Biochemist: This site on a bacterial PqqD family protein mixes greasy side chains, charged groups and exposed backbone. How can an antibody Fv cover the grease without leaving polar groups stranded?

The target is MTPHDTLELSDDGFLFDHRRGASYVLNPTGVLLLKWMNQGLSQADVIHRMVETWAIDAQRASRDLAGFVQRLDNQRLLGGREN

The starting Fv is VH: QVQLVQSGAEVKKPGSSVKVSCKASGGSINNYIISWVRQAPGQGLEWMGWILPIYGKANYAQKFQGRVIITADESSNTAYMELNSLKSEDTAVYYCAKMPIRSSGFIVKLRGLHLDIWGQGTMVTVSS VL: DIVLTQTPLSLPVSLGDQASISCRSSQSLVDSKGNNYLHWYLQKPGQSPKLLIYKASNRASGVPDRFSGSGSGTDFTLKISRVEAEDLGVYFCSQMFKSLVLTFGAGTKLELK

This is the structural model for those sequences.
Amino acid sequence: MTPHDTLELSDDGFLFDHRRGASYVLNPTGVLLLKWMNQGLSQADVIHRMVETWAIDAQRASRDLAGFVQRLDNQRLLGGREN
Amino acid sequence: QVQLVQSGAEVKKPGSSVKVSCKASGGSINNYIISWVRQAPGQGLEWMGWILPIYGKANYAQKFQGRVIITADESSNTAYMELNSLKSEDTAVYYCAKMPIRSSGFIVKLRGLHLDIWGQGTMVTVSS
Amino acid sequence: DIVLTQTPLSLPVSLGDQASISCRSSQSLVDSKGNNYLHWYLQKPGQSPKLLIYKASNRASGVPDRFSGSGSGTDFTLKISRVEAEDLGVYFCSQMFKSLVLTFGAGTKLELK
């Protein structure tokens, strides 16, 4: 669950994949999730931060994170051999 | 089913500004990217910028950076393009056009987008 | 920026002719899945542009089958099997492949001889 190391995220939510030359826009939630994943946090740690940041329950945070990770995987934005 | 209707023709003096509107019907502008393209008389198409209204994000062609402001108003379902410090070479027909997106709620991919529906165009004439 | 070069800039035809218009890209427009992100628009006299072909070969809704697009990578072609009067106008190719920047070819004017 690690974003690809060729990704460049701007503070205003533009994401560039230098490997493929592809561009994306993230919403504010997506920006924070990607930043936390880039810090190498475990899934549990990211869920904990989501609960604290947005005052949502852990089950909701888990579903939203899984959805975000799936969207990154569909775009082949996850790094290494780990999925 | 989606239609884009633009505001009427304008005549402007050099140094002034123009704000062109682009009202969508048949769907929410939050479901699209709205792009602005102009065409000087007898010339080709020139991209100016786009806005992703649902995220409030705009991107501008380098040529227009600092002179163009693209905005959207969800309540009126309308996008706007404002061009400042007008010059005679800004005389053109200005079009809005929508780009279909596959939104996910977190991320929108910008690769390979096309302009499927265009507004009727707004003639802006800049003369002294 | 990706430069699109259209040839010819003017294409005189008689009605019923086959017409062929070329668009060449300064960089490849094909992705790892084989999709080609080159699009074609027709601007009839006095009208706004309308989408004709997207992703190199897919006809937009309502576009007659006499229009076909082909090509891959850097070289793309739009063909009209039998030109009709309603086909006259200016044809533009465009792309927004790897960047946030949309570019157009200079246009090809399809006109009667």
């Amino acid at each position: 669950m690690t974003p690809h190391d060729t990704l460049e995220l701007s503070d205003d939510g533009f994401l560039f994949d230098h490997r493929r030359g592809a561009s994306y826009v993230l919403n504010p939630t997506g920006v924070l999730l990607l930043k936390w994943m880039n810090q190498g946090l475990s899934q549990a740690d990211v869920i904990h931060r989501m609960v604290e940041t947005w005052a949502i329950d852990a089950q909701r945070a888990s579903r939203d994170l899984a959805g975000f990770v799936q969207r990154l995987d569909n775009q082949r934005l996850l790094g290494g051999r780990e999925n | 089913q989606v239609q884009l209707v633009q505001s009427g023709a304008e005549v402007k003096k050099p140094g002034s500004s123009v704000k062109v509107s682009c009202k969508a019907s048949g769907g929410s502008i939050n479901n699209y990217i709205i792009s602005w393209v102009r065409q000087a008389p007898g010339q080709g198409l020139e991209w100016m910028g786009w806005i992703l209204p649902i995220y409030g994000k705009a991107n501008y062609a380098q040529k227009f950076q600092g002179r163009v402001i693209i905005t959207a108003d969800e309540s009126s379902n309308t996008a706007y393009m404002e061009l400042n410090s007008l010059k005679s070479e800004d005389t053109a027909v200005y079009y809005c056009a929508k780009m279909p997106i596959r939104s996910s709620g977190f991320i929108v991919k910008l690769r390979g987008l096309h302009l499927d529906i265009w507004g009727q165009g707004t003639m802006v004439t800049v003369s002294s | 920026d990706i430069v699109l070069t259209q040839t010819p800039l003017s294409l005189p035809v008689s009605l019923g002719d086959q017409a062929s218009i070329s668009c060449r890209s300064s960089q490849s427009l094909v992705d790892s899945k084989g999709n080609n992100y080159l699009h074609w628009y027709l601007q009839k006299p006095g009208q706004s542009p309308k989408l004709l072909i997207y992703k190199a070969s897919n006809r937009a809704s309502g576009v007659p089958d006499r229009f076909s697009g082909s090509g891959s990578g850097t070289d793309f072609t739009l063909k009209i099997s039998r030109v009709e009067a309603e086909d006259l106008g200016v044809y533009f190719c465009s792309q927004m492949f790897k960047s946030l920047v949309l570019t157009f070819g200079a246009g090809t004017k399809l006109e009667l001889k």

Structural biologist: All the structures and shifts in binding here come from computation, not experiment. H: and L: mark the antibody's heavy and light chains, each numbered sequentially, and unprefixed residues are the target's. At the start, CDR-H3 pairs backbone to backbone with Ser23, Val25 and Asn27, flanked by CDR-H2 and CDR-L3. Each mutant is compared with the parent, the best design so far.

Biochemist: Take H:I107L, H:L110Y and L:K98V together. H:Ile107 lies against Tyr24 and Leu26, H:Leu110 pairs with Ser23 and touches Tyr24 and Val25, and L:Lys98 meets Gly21.

Structural biologist: That mutant ranks far lower, and no reliable pose emerges. Reshaping two residues along the paired strand may spoil its fit, but I cannot single out a culprit.

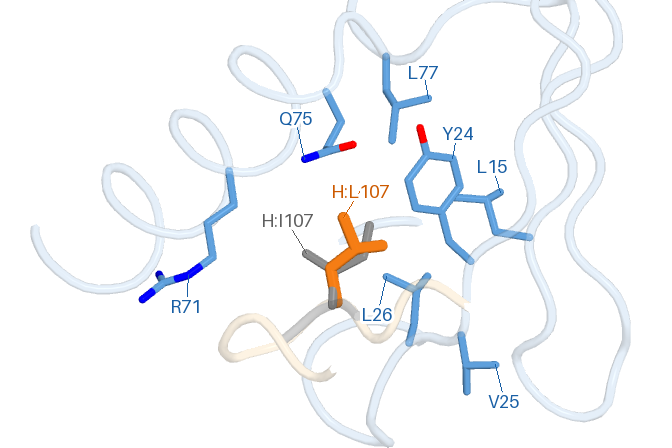
H:I107L near Tyr24 and Leu26, with the old side chain gray, the new one orange and target residues blue. Throughout, dashed lines are the polar contacts of just the one model drawn; some don't hold up in repeat predictions, and the text doesn't count them.

Biochemist: What about H:L52V with H:K109P? H:Leu52 in CDR-H2 touches Val25, and H:Lys109 in CDR-H3 rests on Tyr24.

Structural biologist: The modelled interaction gets weaker. Both contacts survive and H:Val52 adds Phe14, but neighboring CDR-H2 contacts shift and H:Lys57 loses its hydrogen bond to the Asp12 backbone. Proline may also strain the paired strand.

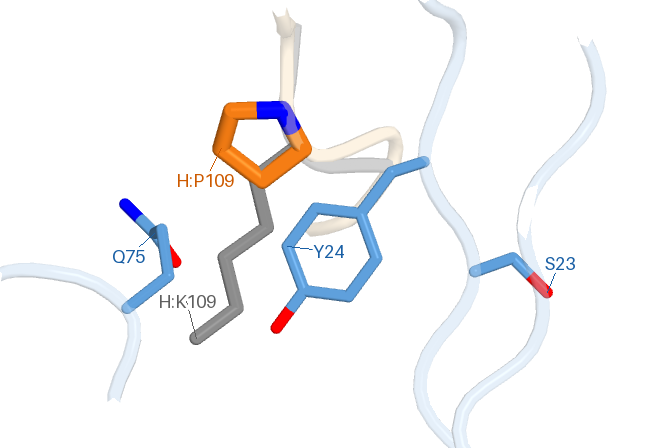
H:K109P beside Ser23, Tyr24 and Gln75.

Biochemist: Consider H:V108F, L:K98Y and L:L100P. H:Val108 pairs with the Val25 backbone, while in CDR-L3, L:Lys98 touches Gly21 and L:Leu100 covers Phe14 and Ser23.

Structural biologist: The combination is predicted to be severely damaging, leaving the placement uncertain. The new rings could crowd the interface, or proline could distort CDR-L3.

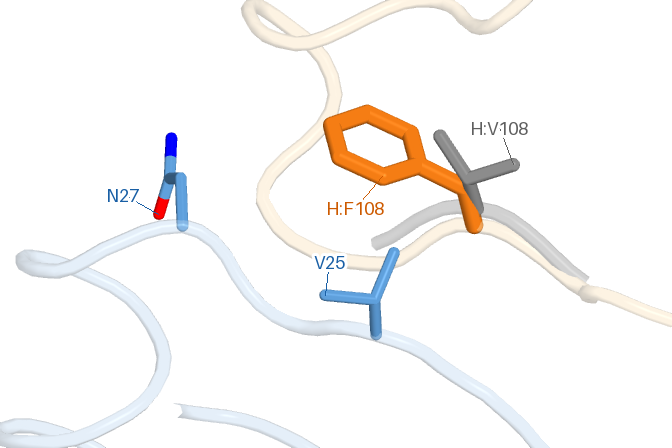
H:V108F with Val25 and Asn27.

Biochemist: And H:K57S alone? This CDR-H2 lysine hydrogen-bonds to the Asp12 backbone and lies against Asp12 and Val25.

Structural biologist: It scores below the parent. Serine makes no lasting contact, probably because it is too short to replace either lysine's hydrocarbon stem or its donor tip.

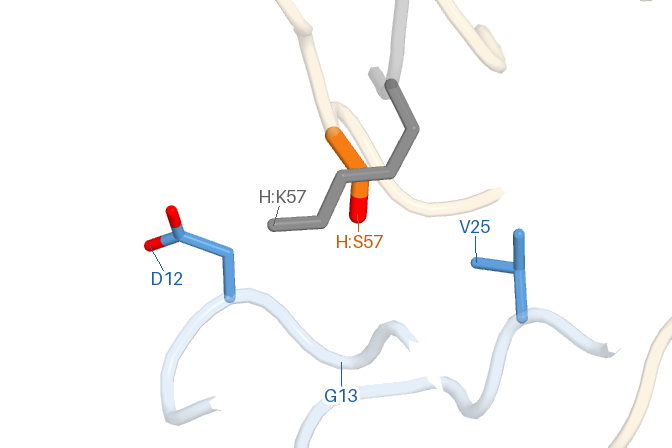
H:K57S near Asp12, Gly13 and Val25.

Biochemist: How does L:L100F fare, where leucine sits on Phe14 and Ser23?

Structural biologist: It ranks higher and becomes the parent. Phenylalanine keeps both partners, and its broad ring plausibly covers Phe14 better. Nearby, H:Arg111 gains a hydrogen bond to the Gly21 backbone, while H:Leu110 lets go of Tyr24.

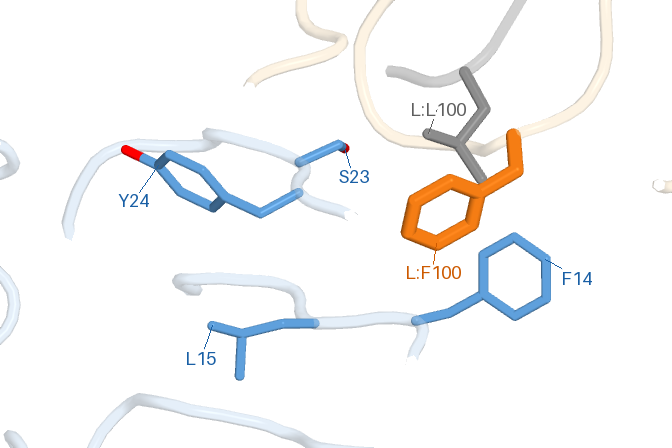
L:L100F beside Phe14 and Ser23.

Biochemist: Now H:Y55F with H:G105P. The CDR-H2 tyrosine spans Val25, Leu26 and Asn27, and the CDR-H3 glycine only brushes Asn27 in this parent.

Structural biologist: The modelled interaction gets stronger, so both carry forward. H:Phe55 keeps the same partners, and H:Pro105 grazes Phe68 and Arg71. H:Lys109 is no longer close to the like-charged Arg20, though L:Lys98 loses a backbone hydrogen bond to Ser23. Proline may steady the loop, or shedding the hydroxyl may make the ring easier to bury.

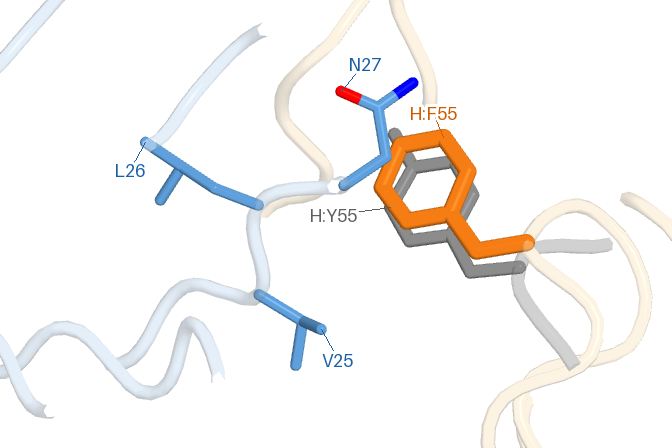
H:Y55F alongside Val25, Leu26 and Asn27.

Biochemist: What of H:V108L, L:D31N and L:K98R? H:Val108 pairs with Val25, L:Asp31 in CDR-L1 skims Arg20 and Gly21, and L:Lys98 now leans on Phe16.

Structural biologist: They score far below the parent. H:Leu108 keeps the pairing, and L:Arg98 even adds hydrogen bonds to Gly21 and Ser23. But L:Asn31 loses contact, and H:Lys109 approaches Arg20 again. Removing a negative charge near that arginine may hurt, though no substitution is isolated.

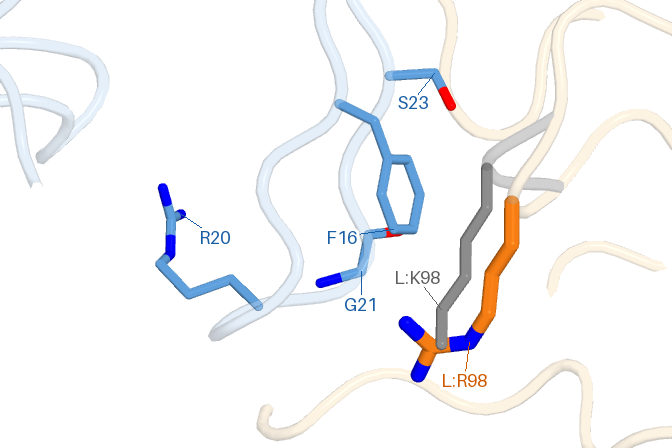
L:K98R near Phe16, Arg20, Gly21 and Ser23, with the old binder laid onto the new pose.

Biochemist: Suppose we combine H:F55M, H:F106S and H:V108M. H:Phe55 covers Val25 through Asn27, and H:Val108 pairs with Val25. H:Phe106 pairs with Asn27 and nestles against Thr29, Leu33, Asp64 and Phe68.

Structural biologist: The modelled interaction gets much weaker, with no trustworthy pose. I suspect serine leaves that helical patch uncovered, but either methionine could contribute.

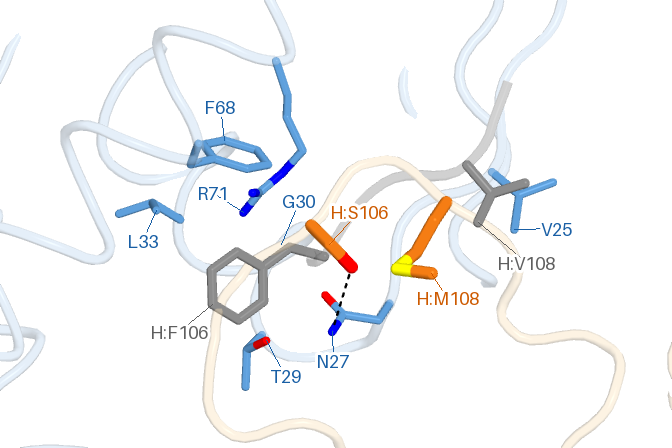
H:F106S and H:V108M with Val25, Asn27, Thr29, Leu33 and Phe68.

Biochemist: What does H:K109L do? In this parent, the lysine lies on Tyr24 and hydrogen-bonds to Gln75.

Structural biologist: It ranks lower. Leucine keeps Tyr24 but loses Gln75, and H:Arg111 ends up near the like-charged Arg20. Hydrophobicity alone seems insufficient here, and reaching Gln75 may matter.

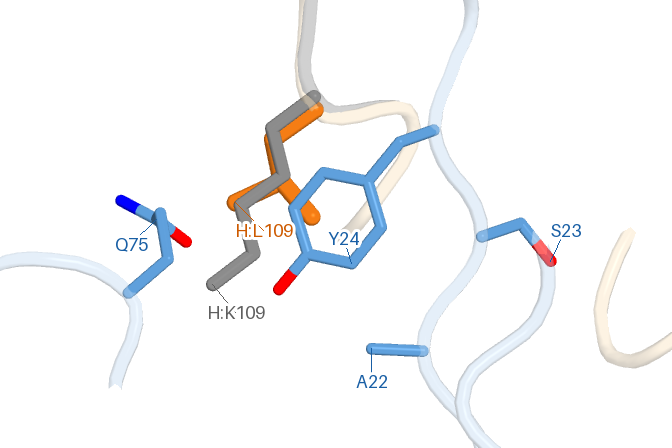
H:K109L near Tyr24 and Gln75.

Biochemist: How about H:F55Y with H:V108I? That restores the hydroxyl on the ring over Val25, Leu26 and Asn27, and enlarges the valine paired with Val25.

Structural biologist: The pair is predicted to be damaging. Both keep their contacts, and H:Ser104 trades packing on Arg71 for a hydrogen bond to it. The contacts offer no clear explanation.

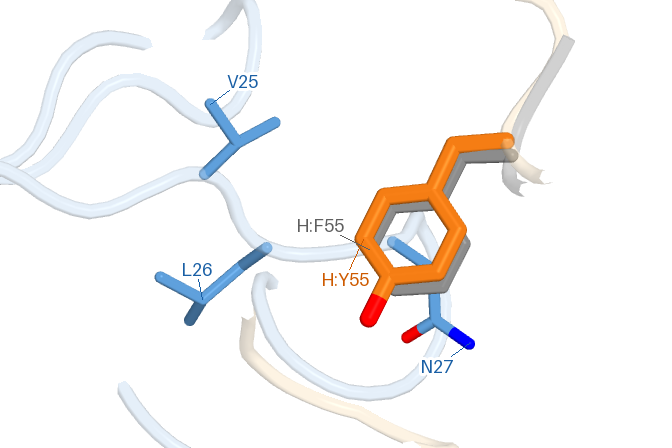
H:F55Y beside Val25, Leu26 and Asn27.

Biochemist: H:Ser104 in CDR-H3 rests against Arg71. What happens with H:S104D?

Structural biologist: The mutant scores below the parent. Aspartate forms a salt bridge with Arg71, and H:Lys57 gains one with Asp12, but H:Phe106 exchanges Asp64 for Arg71. The bridges may not repay the cost of stripping water from charges and disturbing that ring.

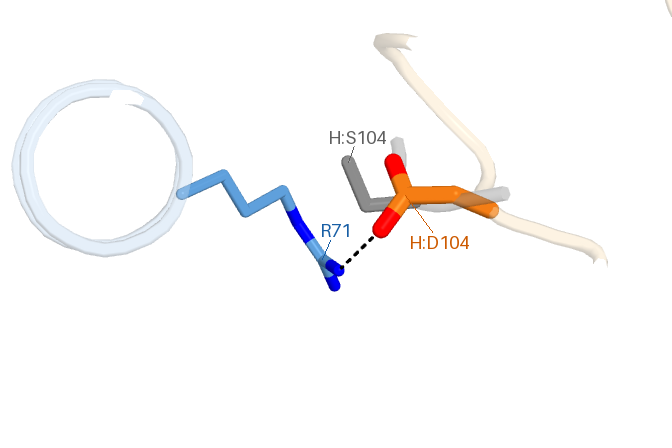
H:S104D with Arg71.

Biochemist: And H:I107G, where isoleucine now contacts Tyr24, Leu26 and Phe68?

Structural biologist: That alone ranks far lower, and the complex has no dependable pose. Glycine presumably empties a hydrophobic space between strand and helix while loosening the loop.

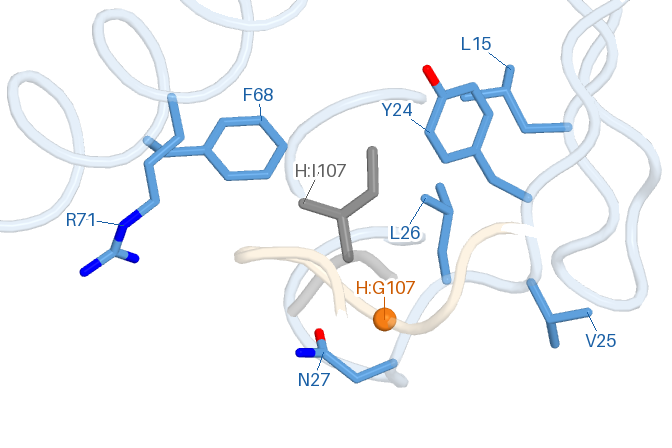
H:I107G among Tyr24, Leu26 and Phe68.

Biochemist: Take L:Y37F in CDR-L1 and L:F97I in CDR-L3. Neither original residue touches the target consistently.

Structural biologist: The modelled interaction weakens. L:Phe37 still makes no steady contact, and L:Ile97 gains a backbone hydrogen bond to Ser23. That doesn't explain the drop; perhaps the original residues support the loops.

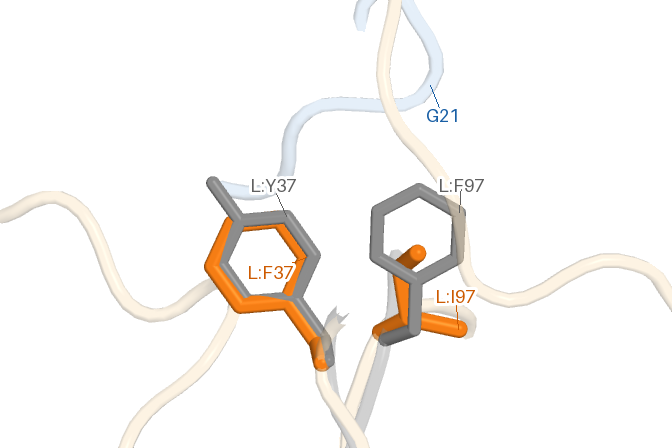
L:F97I and L:Y37F with Gly21, the old binder laid onto the new pose.

Biochemist: What about H:L113I, at a CDR-H3 position without a stable target contact?

Structural biologist: It ranks below the parent. Isoleucine has no steady contact either, and H:Pro105 settles against Arg71. The cause is unclear, although branching nearer the backbone could alter the loop's shape.

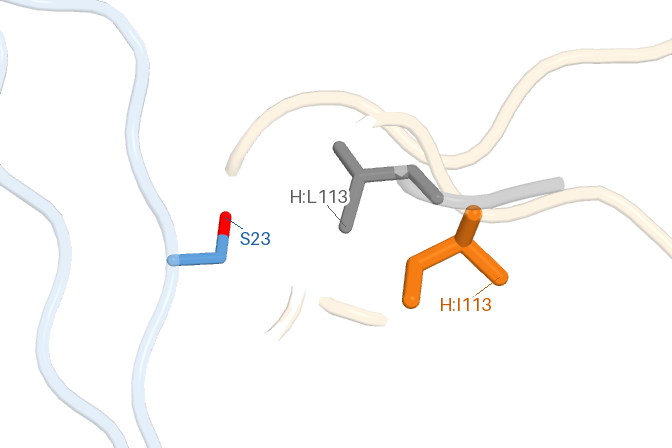
H:L113I with Ser23.

Biochemist: Consider H:Y32F, H:R102D and H:K109Y. H:Tyr32 in CDR-H1 has no regular target partner, H:Arg102 in CDR-H3 grazes Gln75, and H:Lys109 engages Tyr24 and Gln75.

Structural biologist: This set is predicted to be advantageous and becomes the parent. H:Tyr109 lies against both Tyr24 and Gln75, a span leucine did not manage, while H:Phe32 and H:Asp102 make no lasting contacts. The ring may help, as may reduced positive charge near an arginine-bearing site, but I cannot apportion the credit.

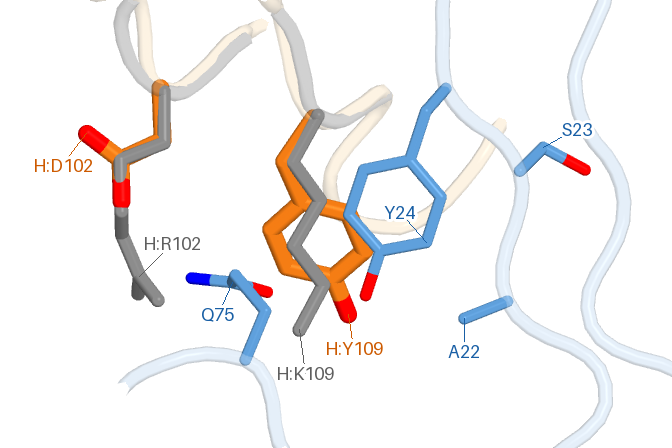
H:K109Y and H:R102D with Tyr24 and Gln75.

Biochemist: How does L:K98I do by itself, replacing the lysine against Phe16?

Structural biologist: It scores far below the parent. Isoleucine keeps Phe16 and adds Gly21, but other contacts vanish: H:Tyr109 with Gln75, L:Asp31 with Arg20, and L:Phe97 with Phe16. Lysine's particular shape and charge may keep the surrounding loops seated.

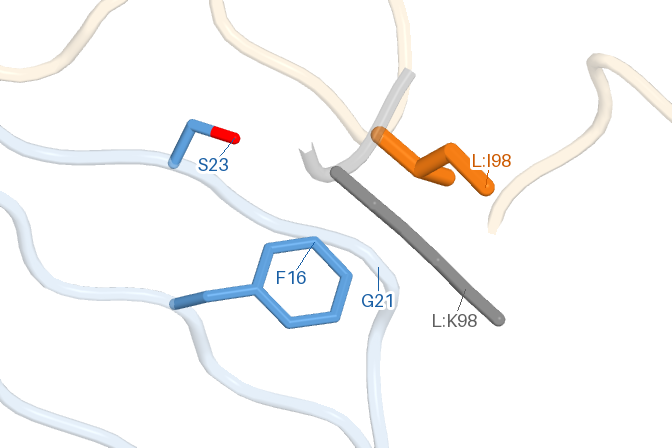
L:K98I near Phe16, Gly21 and Ser23.

Biochemist: And H:S104E, H:F106L and L:K98L? The serine touches Arg71, the phenylalanine spans Asn27, Thr29, Leu33, Asp64 and Phe68, and the lysine meets Phe16.

Structural biologist: The modelled interaction gets far weaker. H:Glu104 forms a salt bridge with Arg71. H:Leu106 keeps the Asn27 backbone pairing but packs only against Thr29 and Phe68. L:Leu98 swaps Phe16 for Gly21, and light-chain contacts with Phe16, Arg19 and Arg20 disappear. The lost packing probably outweighs the bridge.

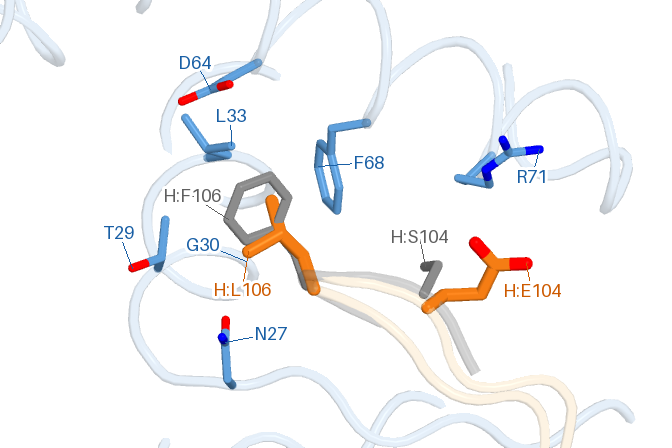
H:F106L and H:S104E with Thr29, Leu33, Asp64, Phe68 and Arg71.

Biochemist: Which design comes out best overall?

Structural biologist: The one carrying H:Y32F, H:Y55F, H:R102D, H:G105P, H:K109Y and L:L100F. It ranks far above the start, with a confidently predicted interface.

Its sequence is VH: QVQLVQSGAEVKKPGSSVKVSCKASGGSINNFIISWVRQAPGQGLEWMGWILPIFGKANYAQKFQGRVIITADESSNTAYMELNSLKSEDTAVYYCAKMPIDSSPFIVYLRGLHLDIWGQGTMVTVSS VL: DIVLTQTPLSLPVSLGDQASISCRSSQSLVDSKGNNYLHWYLQKPGQSPKLLIYKASNRASGVPDRFSGSGSGTDFTLKISRVEAEDLGVYFCSQMFKSFVLTFGAGTKLELK

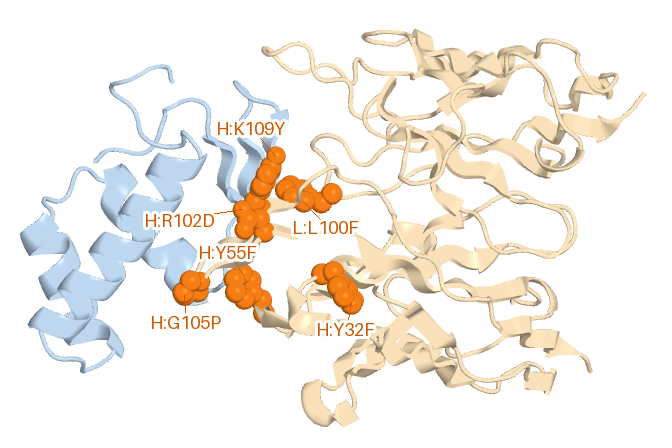
The whole final complex, with the target pale blue, the binder pale orange and side chains that differ from the start as orange spheres.

Biochemist: So what does this target want from a binder?

Structural biologist: The predictions favor a CDR-H3 whose backbone pairs with Asn27, Val25 and Ser23 through H:Phe106, H:Val108 and H:Leu110. Its side chains supply a large ring at H:106 against the helices and a branched hydrophobe at H:107 against Tyr24, Leu26 and Phe68. Around that core, they favor phenylalanine at L:100 over Phe14, a long hydrogen-bond donor at H:57 reaching Asp12, and lysine at L:98 beside Phe16. H:Phe55 over Val25, H:Pro105 in the loop and H:Tyr109 spanning Tyr24 and Gln75 are favored too, though only in combinations.

They argue against shrinking H:57, H:106 or H:107, adding an acid at H:104 just to pair with Arg71, or replacing L:Lys98 with a hydrophobe. Every mutant enlarging H:Val108 also ranks lower, always with other substitutions present. Even residues without steady target contacts, such as H:Leu113, are not necessarily free to change.